# Nanobody substitutions against a bacterial protein-tyrosine-phosphatase

Target protein-tyrosine-phosphatase: MSSSTEPVKVLFVCLGNICRSPVAEGVLRDKISEKGLVASVHIDSAGTGAWHVGEQPDRRMRLTARQFGVSLEDIRARKLADEDLWTFDHIFAMDRSNYEDICYLDASGAYHSRVQLFRTFDPSADSPDVPDPYYGGQDGFERVFEMVDRTCDAITEYLIEQHSLSAIGEPGRHK

Starting nanobody, numbered sequentially like the target: QVQLQESGGGLVQAGGSLRLSCAASGNSRSFIGMGWYRQAPGKEREFVAAIIFNGSTRYADSVKGRFTISRDNAKNTVYLQMNSLKPEDTAVYYCASGGDLYWGQGTQVTVSS

Computed backbone of the complex, before any changes:
Amino acid sequence: MSSSTEPVKVLFVCLGNICRSPVAEGVLRDKISEKGLVASVHIDSAGTGAWHVGEQPDRRMRLTARQFGVSLEDIRARKLADEDLWTFDHIFAMDRSNYEDICYLDASGAYHSRVQLFRTFDPSADSPDVPDPYYGGQDGFERVFEMVDRTCDAITEYLIEQHSLSAIGEPGRHK
Amino acid sequence: QVQLQESGGGLVQAGGSLRLSCAASGNSRSFIGMGWYRQAPGKEREFVAAIIFNGSTRYADSVKGRFTISRDNAKNTVYLQMNSLKPEDTAVYYCASGGDLYWGQGTQVTVSS
């Protein structure tokens, strides 16, 4: 716990930063907390558009997440910025259009290797996209939550393996 | 730069088997999820099977029980074992990675009746 090592930095990106990427942030944060890894993983979200900057996540998404025990109350929408490209170790695009927008921002291509489609971590996916629930009914928000929850289980496992994360700083069984 | 190279296609009699391979090179993050798609003449490309880094898999209903996807992480290679082949399985099979961001050139599978 007294490590000077920088946390692994994770960013979720969707269009408006009010539905898909906030729920991914909240869900991953809860799973990381359950593993005792809060000090080891920094999680944020952003939007490729600026229409909702400063707003809370969509009320329907907040209510849906709360029904499953996840709070999005502290999240505020923000615009994806150039500095996000070199700040975050993992950038997860919620759909292919988001992926293309991030890569367009990274004109040199220096950071493309950090950008992945979110749904590549879920083998049950029919599509690499998390659908935008904004213009749909309530069951769209529930489906998005379920997709995100399932996908974030695999992402949690991946982060732990890739970065050798450990909640326990026990004095060593190692020499 | 990601590159995917398929092999193992060919001509086979109905009821037979083939094993496709897809060797991947480039950024390892591009190989978190890998899969197979196929395209028959005059039809759209369709999903066949996918596998992610932890071994979890998914199959199209039309191939469940007949096809098995697997991976060798040490070789960055994904395999498609195709058993009980039918004429309807005739297609060009494409390897894909990164949620369909990267594609191989395809390998022809022809199942004769």
């Amino acid at each position: 716990m007294s490590s000077s090592t920088e946390p692994v930095k994770v960013l979720f990106v969707c269009l408006g930063n009010i539905c898909r990427s906030p729920v991914a942030e909240g869900v991953l944060r809860d799973k990381i907390s359950e593993k005792g890894l809060v000090a080891s993983v920094h999680i944020d979200s952003a939007g490729t558009g600026a229409w909702h900057v400063g707003e809370q996540p969509d009320r329907r998404m907040r209510l849906t997440a709360r029904q499953f025990g996840v709070s999005l109350e502290d999240i505020r929408a923000r615009k994806l910025a150039d500095e996000d490209l070199w700040t975050f170790d993992h950038i997860f695009a919620m759909d292919r259009s988001n992926y293309e927008d991030i890569c367009y921002l990274d004109a040199s291509g220096a950071y493309h290797s950090r950008v992945q489609l979110f749904r590549t971590f879920d083998p049950s996916a029919d599509s690499p996209d998390v659908p935008d629930p904004y213009y749909g009914g309530q069951d769209g928000f529930e489906r998005v939550f379920e997709m995100v929850d399932r996908t974030c289980d695999a992402i949690t496992e991946y982060l732990i393996e890739q970065h050798s994360l450990s909640a326990i700083g026990e004095p060593g069984r190692h020499k | 730069q990601v590159q995917l190279q398929e092999s193992g296609g060919g001509l086979v009699q109905a009821g037979g088997s083939l094993r496709l391979s897809c060797a991947a090179s480039g950024n390892s993050r591009s190989f978190i999820g890998m899969g197979w798609y196929r395209q028959a003449p005059g039809k759209e490309r369709e999903f066949v099977a996918a596998i992610i880094f932890n071994g979890s898999t998914r199959y199209a209903d039309s191939v469940k029980g007949r096809f098995t996807i697997s991976r060798d992480n040490a070789k960055n290679t994904v395999y498609l074992q195709m058993n009980s082949l039918k004429p309807e399985d005739t297609a060009v099979y494409y390897c894909a990675s990164g949620g369909d961001l990267y594609w191989g050139q395809g390998t022809q599978v022809t199942v004769s009746s």

All structures and binding outcomes here were predicted by modelling, and none was measured.

## Step 1: G98A

The binder's Gly98, in CDR3, lay at the edge of contact with the target's Leu117 and Thr120. Were the binder to take on G98A, the predicted result would be a loss of binding. The variant could not be placed reliably, so no contacts explained the loss. The starting design remained the parent, the best design so far.

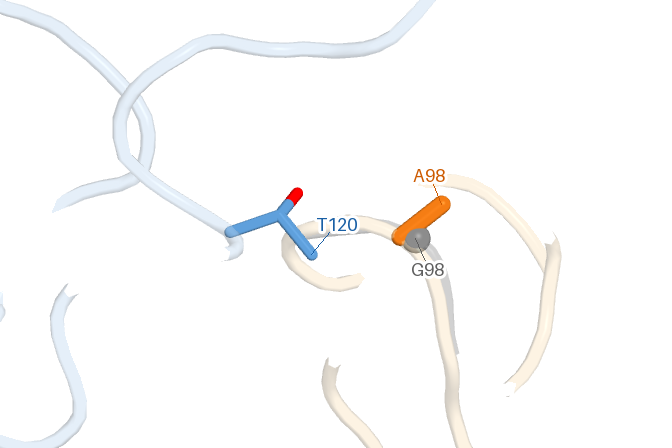
G98A beside the target's Thr120, with the old side chain in gray, the new one in orange and target residues in blue. The close-ups each come from a single predicted structure, whose polar contacts are dashed; the description keeps to bonds found in a majority of the models.

## Step 2: R29Y and T57W

In CDR1, Arg29 hydrogen-bonded to the backbone of the target's Asp89, and both packed against and made a backbone hydrogen bond to its Gln116. Thr57, in CDR2, grazed the target's Pro123. Predicted affinity following R29Y and T57W turned out far lower. No dependable pose emerged, neither substitution could be blamed individually, and both were dropped.

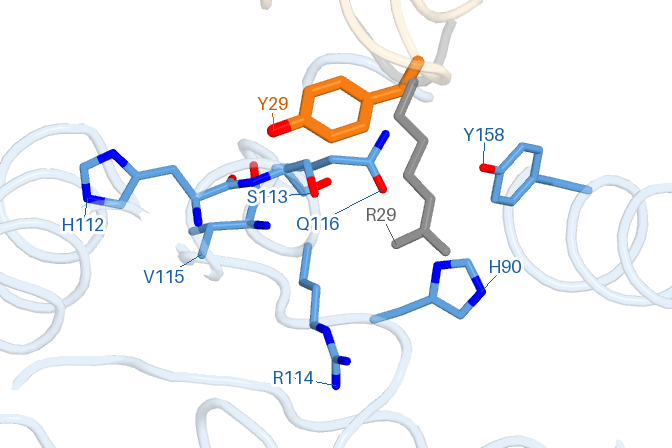
R29Y, laid onto the parent's pose, near the target's His90, Ser113, Gln116 and Tyr158.

## Step 3: Y102K

Tyr102, in the binder's CDR3, only brushed the target's Tyr99. Relative to the parent, Y102K seemed in the model to disfavor complex formation. Its placement was uncertain, and so slight an original contact did not explain the result. Tyr102 stayed.

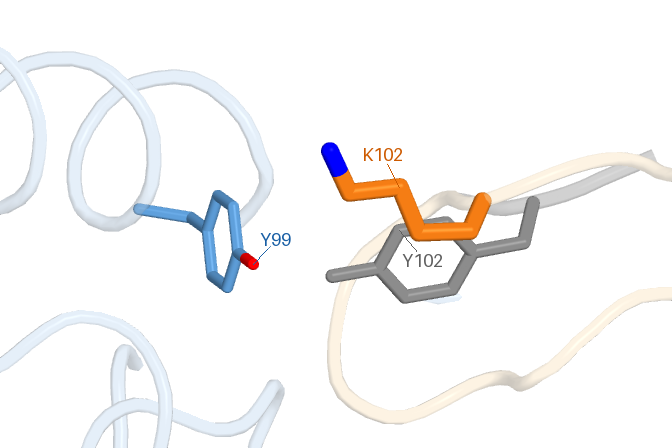
Y102K next to the target's Tyr99.

## Step 4: L101P

Leu101, also in CDR3, rested against the target's Tyr99 and Leu117. Carrying L101P, the binder formed a weaker predicted interaction than the parent. The pose was unreliable, but proline may have lacked the reach to cover this hydrophobic patch, and it also restricts the backbone. Leucine was kept.

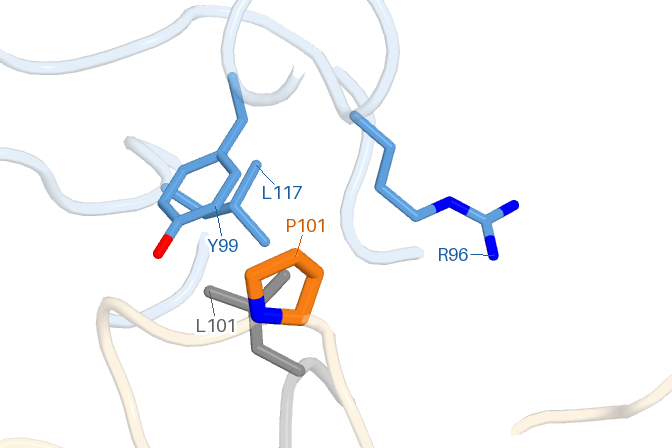
L101P with the target's Arg96, Tyr99 and Leu117.

## Step 5: F53Y

Phe53, in CDR2, nestled among the target's Phe121, Ala154, Glu157 and Tyr158. F53Y left the nanobody a much weaker binder by prediction. No trustworthy pose was found. Tyrosine adds only a hydroxyl, so the site plausibly had no room or hydrogen-bonding partner for a polar tip on the ring. The parent stood.

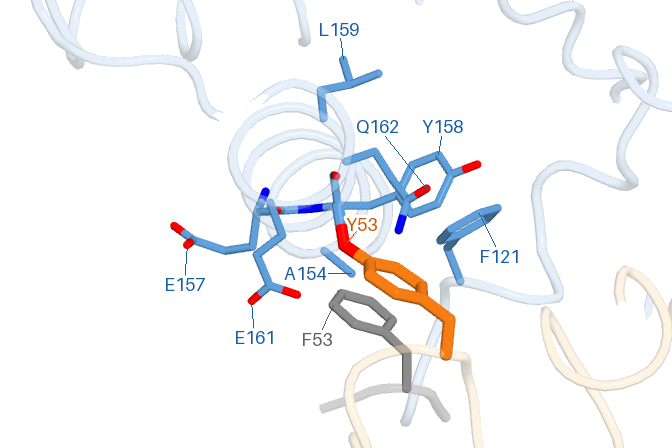
F53Y among the target's Phe121, Ala154, Glu157 and Tyr158.

## Step 6: G99F

The binder's Gly99, in CDR3, made a backbone hydrogen bond to the target's Arg96. The modelled interaction between the target and the G99F variant benefited greatly.

The new ring packed against the target's Arg119 and the loop residues Ala125, Ser127 and Pro128. Covering surface that glycine could not reach probably outweighed the loss of the Arg96 bond and of another between the binder's Arg58 and the target's Ser124 backbone. This variant became the parent.

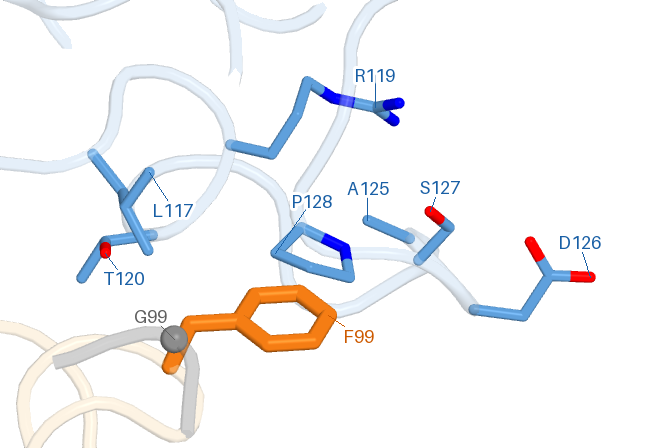
G99F beside the target's Arg119, Ala125, Ser127 and Pro128.

## Step 7: G33R

Gly33, in CDR1, made only marginal contact with the target's Thr120. With G33R, the predicted result was an improvement in binding.

Arginine lay against Thr120 and hydrogen-bonded to the target's Ala125 backbone, suggesting that a long side chain with a donor at its tip suited the loop's carbonyls. The binder's Phe99 also gained packing on the target's Thr120 and Asp126, while its Asn27 and Leu101 stopped packing on the target's Ser113 and Tyr99, respectively. G33R was carried forward.

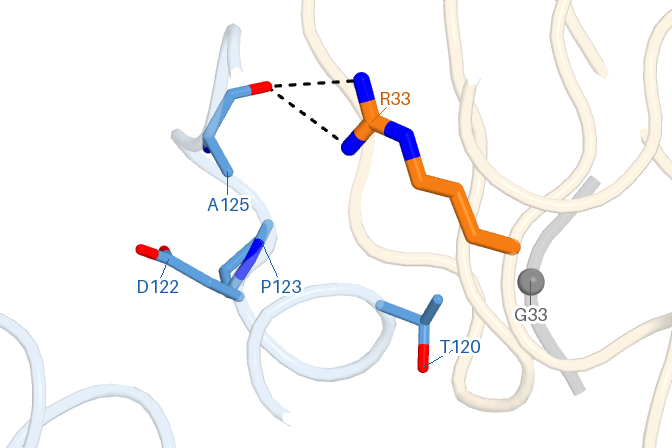
G33R with the target's Thr120, Asp122, Pro123 and Ala125.

## Step 8: I32V and G98A

Ile32, in CDR1, packed against the target's Thr120, Phe121 and Tyr158, while the binder's Gly98 skimmed Thr120. Computed affinity following I32V and G98A turned out higher.

Val32 kept the same partners, and Ala98 only grazed the target's Leu117 and Thr120. The binder's Leu101 regained the target's Tyr99, while its Phe99 lost packing on Asp126. These small shifts did not clearly explain the gain or assign it to either substitution. Both entered the parent, although G98A had been unfavorable in the starting design.

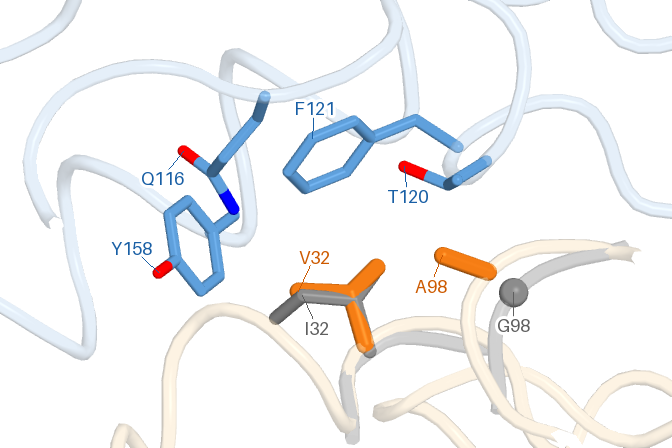
I32V and G98A near the target's Thr120, Phe121 and Tyr158.

## Step 9: F53N

The binder's Phe53 still sat among the target's Phe121, Ala154, Glu157 and Tyr158. Relative to the parent, F53N was predicted to strongly disfavor complex formation.

Asparagine retained only a faint contact with Tyr158, and the binder's neighboring Asn54 lost its hydrogen bond and packing with Glu157. Together with F53Y, this suggested a site that needed a large, wholly nonpolar side chain. Phe53 was retained.

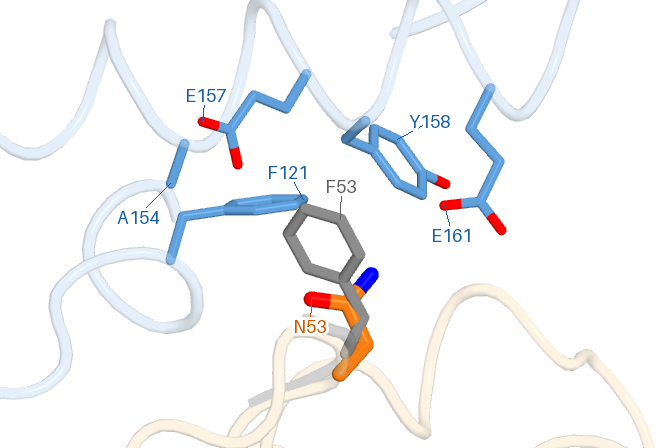
F53N with the target's Phe121, Ala154, Glu157 and Tyr158.

## Step 10: F99W

The binder's Phe99 lay against the target's Arg119, Thr120, Ala125, Ser127 and Pro128. Carrying F99W, the binder formed a weaker modelled interaction than the parent.

Tryptophan kept those partners, reached Asp126 and hydrogen-bonded to Thr120. However, the binder's Arg33 lost a hydrogen bond to the target's Asp122 backbone, and its Leu101 came off the target's Leu117. The larger ring apparently gained contacts at its neighbors' expense, and Phe99 stayed.

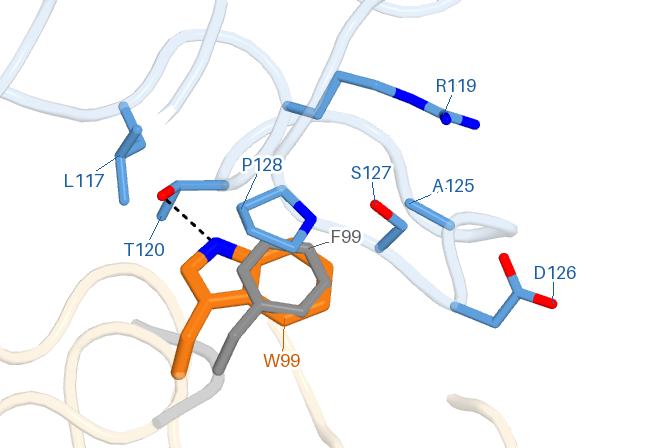
F99W beside the target's Arg119, Thr120 and the loop from Ala125 to Pro128.

## Step 11: R58A

Arg58, in CDR2, had begun with a salt bridge to the target's Asp126, but in the current parent it only packed on Ser124. R58A left the nanobody an about equally good binder by prediction.

Alanine just brushed the target's Pro123 and Ser124, and the binder's Arg33 gained a hydrogen bond to the Pro123 backbone. Arg58 seemed to contribute little by this stage. The parent was unchanged.

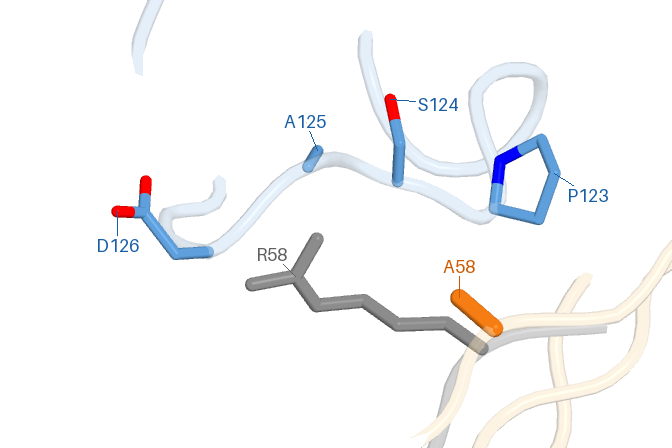
R58A along the target's loop from Pro123 to Asp126.

## Step 12: V32I

The binder's Val32 contacted the target's Thr120, Phe121 and Tyr158. The predicted interaction between the target and the V32I variant was essentially unaffected.

Isoleucine met the same residues, so either branched hydrophobic side chain appeared to fit. This reversal also pointed to G98A as the likelier source of the gain in step 8, and thus to an effect of Ala98 that depended on the surrounding sequence. Val32 remained.

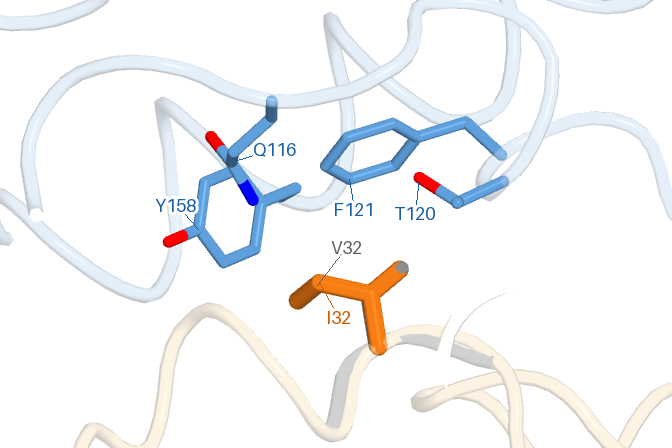
V32I against the target's Thr120, Phe121 and Tyr158.

## Step 13: R58S

The binder's Arg58 again started out resting on the target's Ser124. Were the binder to take on R58S, the expected result would be no real change in binding. Serine made only a glancing contact with the target's Pro123, which supported the view that this position had become peripheral. The parent kept arginine.

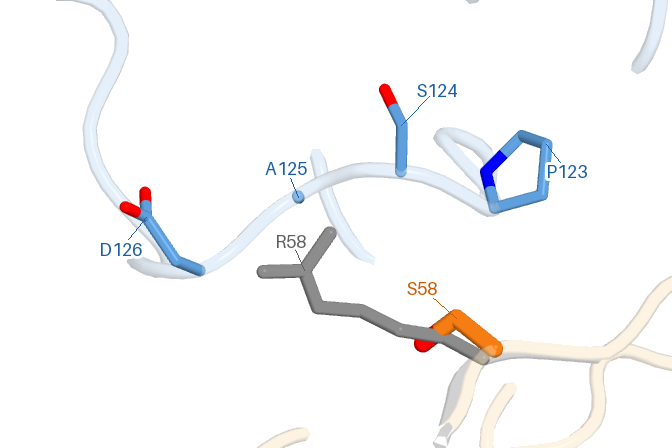
R58S near the target's Pro123, Ser124, Ala125 and Asp126.

## Step 14: R29Y and N54Y

The binder's Arg29 hydrogen-bonded to the target's Asp89 backbone and His90, packed on His90 and Gln116, and bonded to Gln116 through its own backbone. Asn54, in CDR2, packed against and hydrogen-bonded to the target's Glu157. Predicted affinity following R29Y and N54Y turned out much lower.

Tyr29 packed on the target's His90, Ser113, Gln116 and Tyr158 and kept the backbone bond, but lost the bonds to Asp89 and His90. Tyr54 left Glu157 for Ala154, with which the binder's Phe53 no longer packed. Trading polar contacts for bulk was probably costly, though each substitution's share was unknown. Neither was kept.

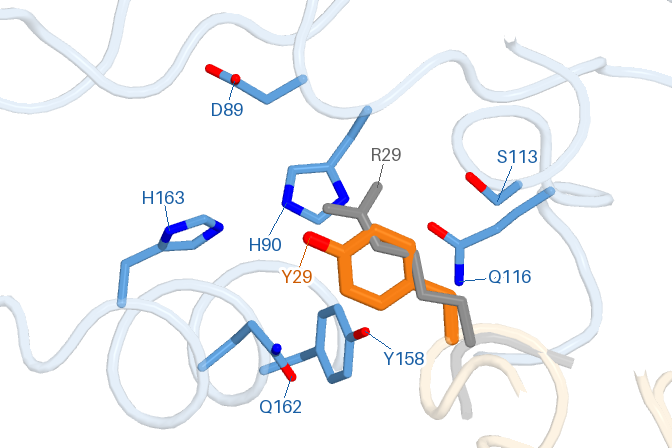
R29Y with the target's Asp89, His90, Ser113, Gln116 and Tyr158.

## Step 15: R29Y and L101T

The binder's Arg29 held the target's Asp89, His90 and Gln116 as before, and its Leu101 covered the target's Tyr99 and Leu117. Relative to the parent, R29Y with L101T seemed in the model to disfavor complex formation.

Tyr29 packed as in step 14 and also reached the target's Arg114, but again lacked the Asp89 and His90 hydrogen bonds. The shorter, more polar Thr101 scarcely reached leucine's partners. Either loss could have been responsible, and both substitutions were discarded.

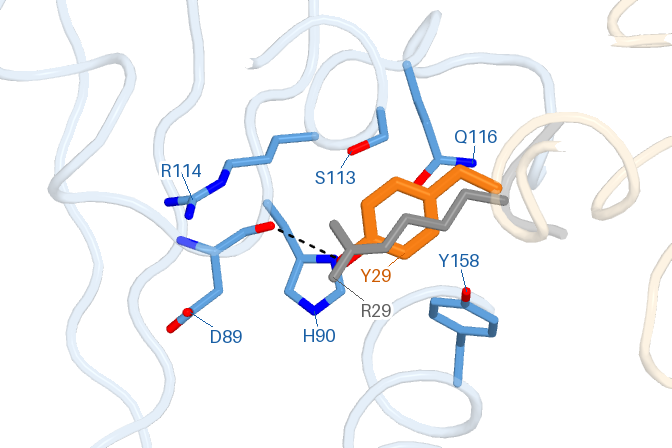
R29Y near the target's Asp89, His90, Arg114 and Gln116.

## Resulting design

The best design came from step 8 and carried I32V, G33R, G98A and G99F. It had a confidently modelled interface and was predicted to bind far better than the starting nanobody.

Final sequence: QVQLQESGGGLVQAGGSLRLSCAASGNSRSFVRMGWYRQAPGKEREFVAAIIFNGSTRYADSVKGRFTISRDNAKNTVYLQMNSLKPEDTAVYYCASAFDLYWGQGTQVTVSS

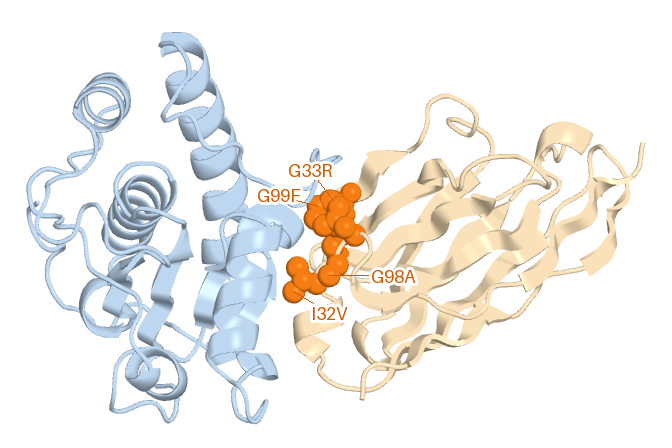
The final complex, with the target in pale blue, the binder in pale orange and side chains that differ from the start as orange spheres.

## What the predictions favored

The predictions favored phenylalanine at binder position 53, against the target's Phe121 and Tyr158, and at position 99, between the target's Arg119 and Pro128. Hydrophobic support came from valine or isoleucine at binder position 32 and leucine at 101. Alanine at 98 appeared helpful only in the later background, with Phe99 and Arg33 present.

Arginine was favored at binder position 33, where it bonded to the target's Asp122 and Ala125 backbone. The best design also paired its Arg29 with the target's Asp89 and His90, its Asn54 with Glu157, and its Asp100 with Arg96 in a salt bridge, although none of these binder residues was varied alone. Position 58 tolerated small side chains in that design.

The predictions argued against tyrosine or asparagine at binder position 53, tryptophan at 99, proline at 101 and lysine at 102. Every pair containing R29Y also fared worse. Extra contacts were no reliable gain when they came at the cost of existing hydrogen bonds or a neighbor's packing.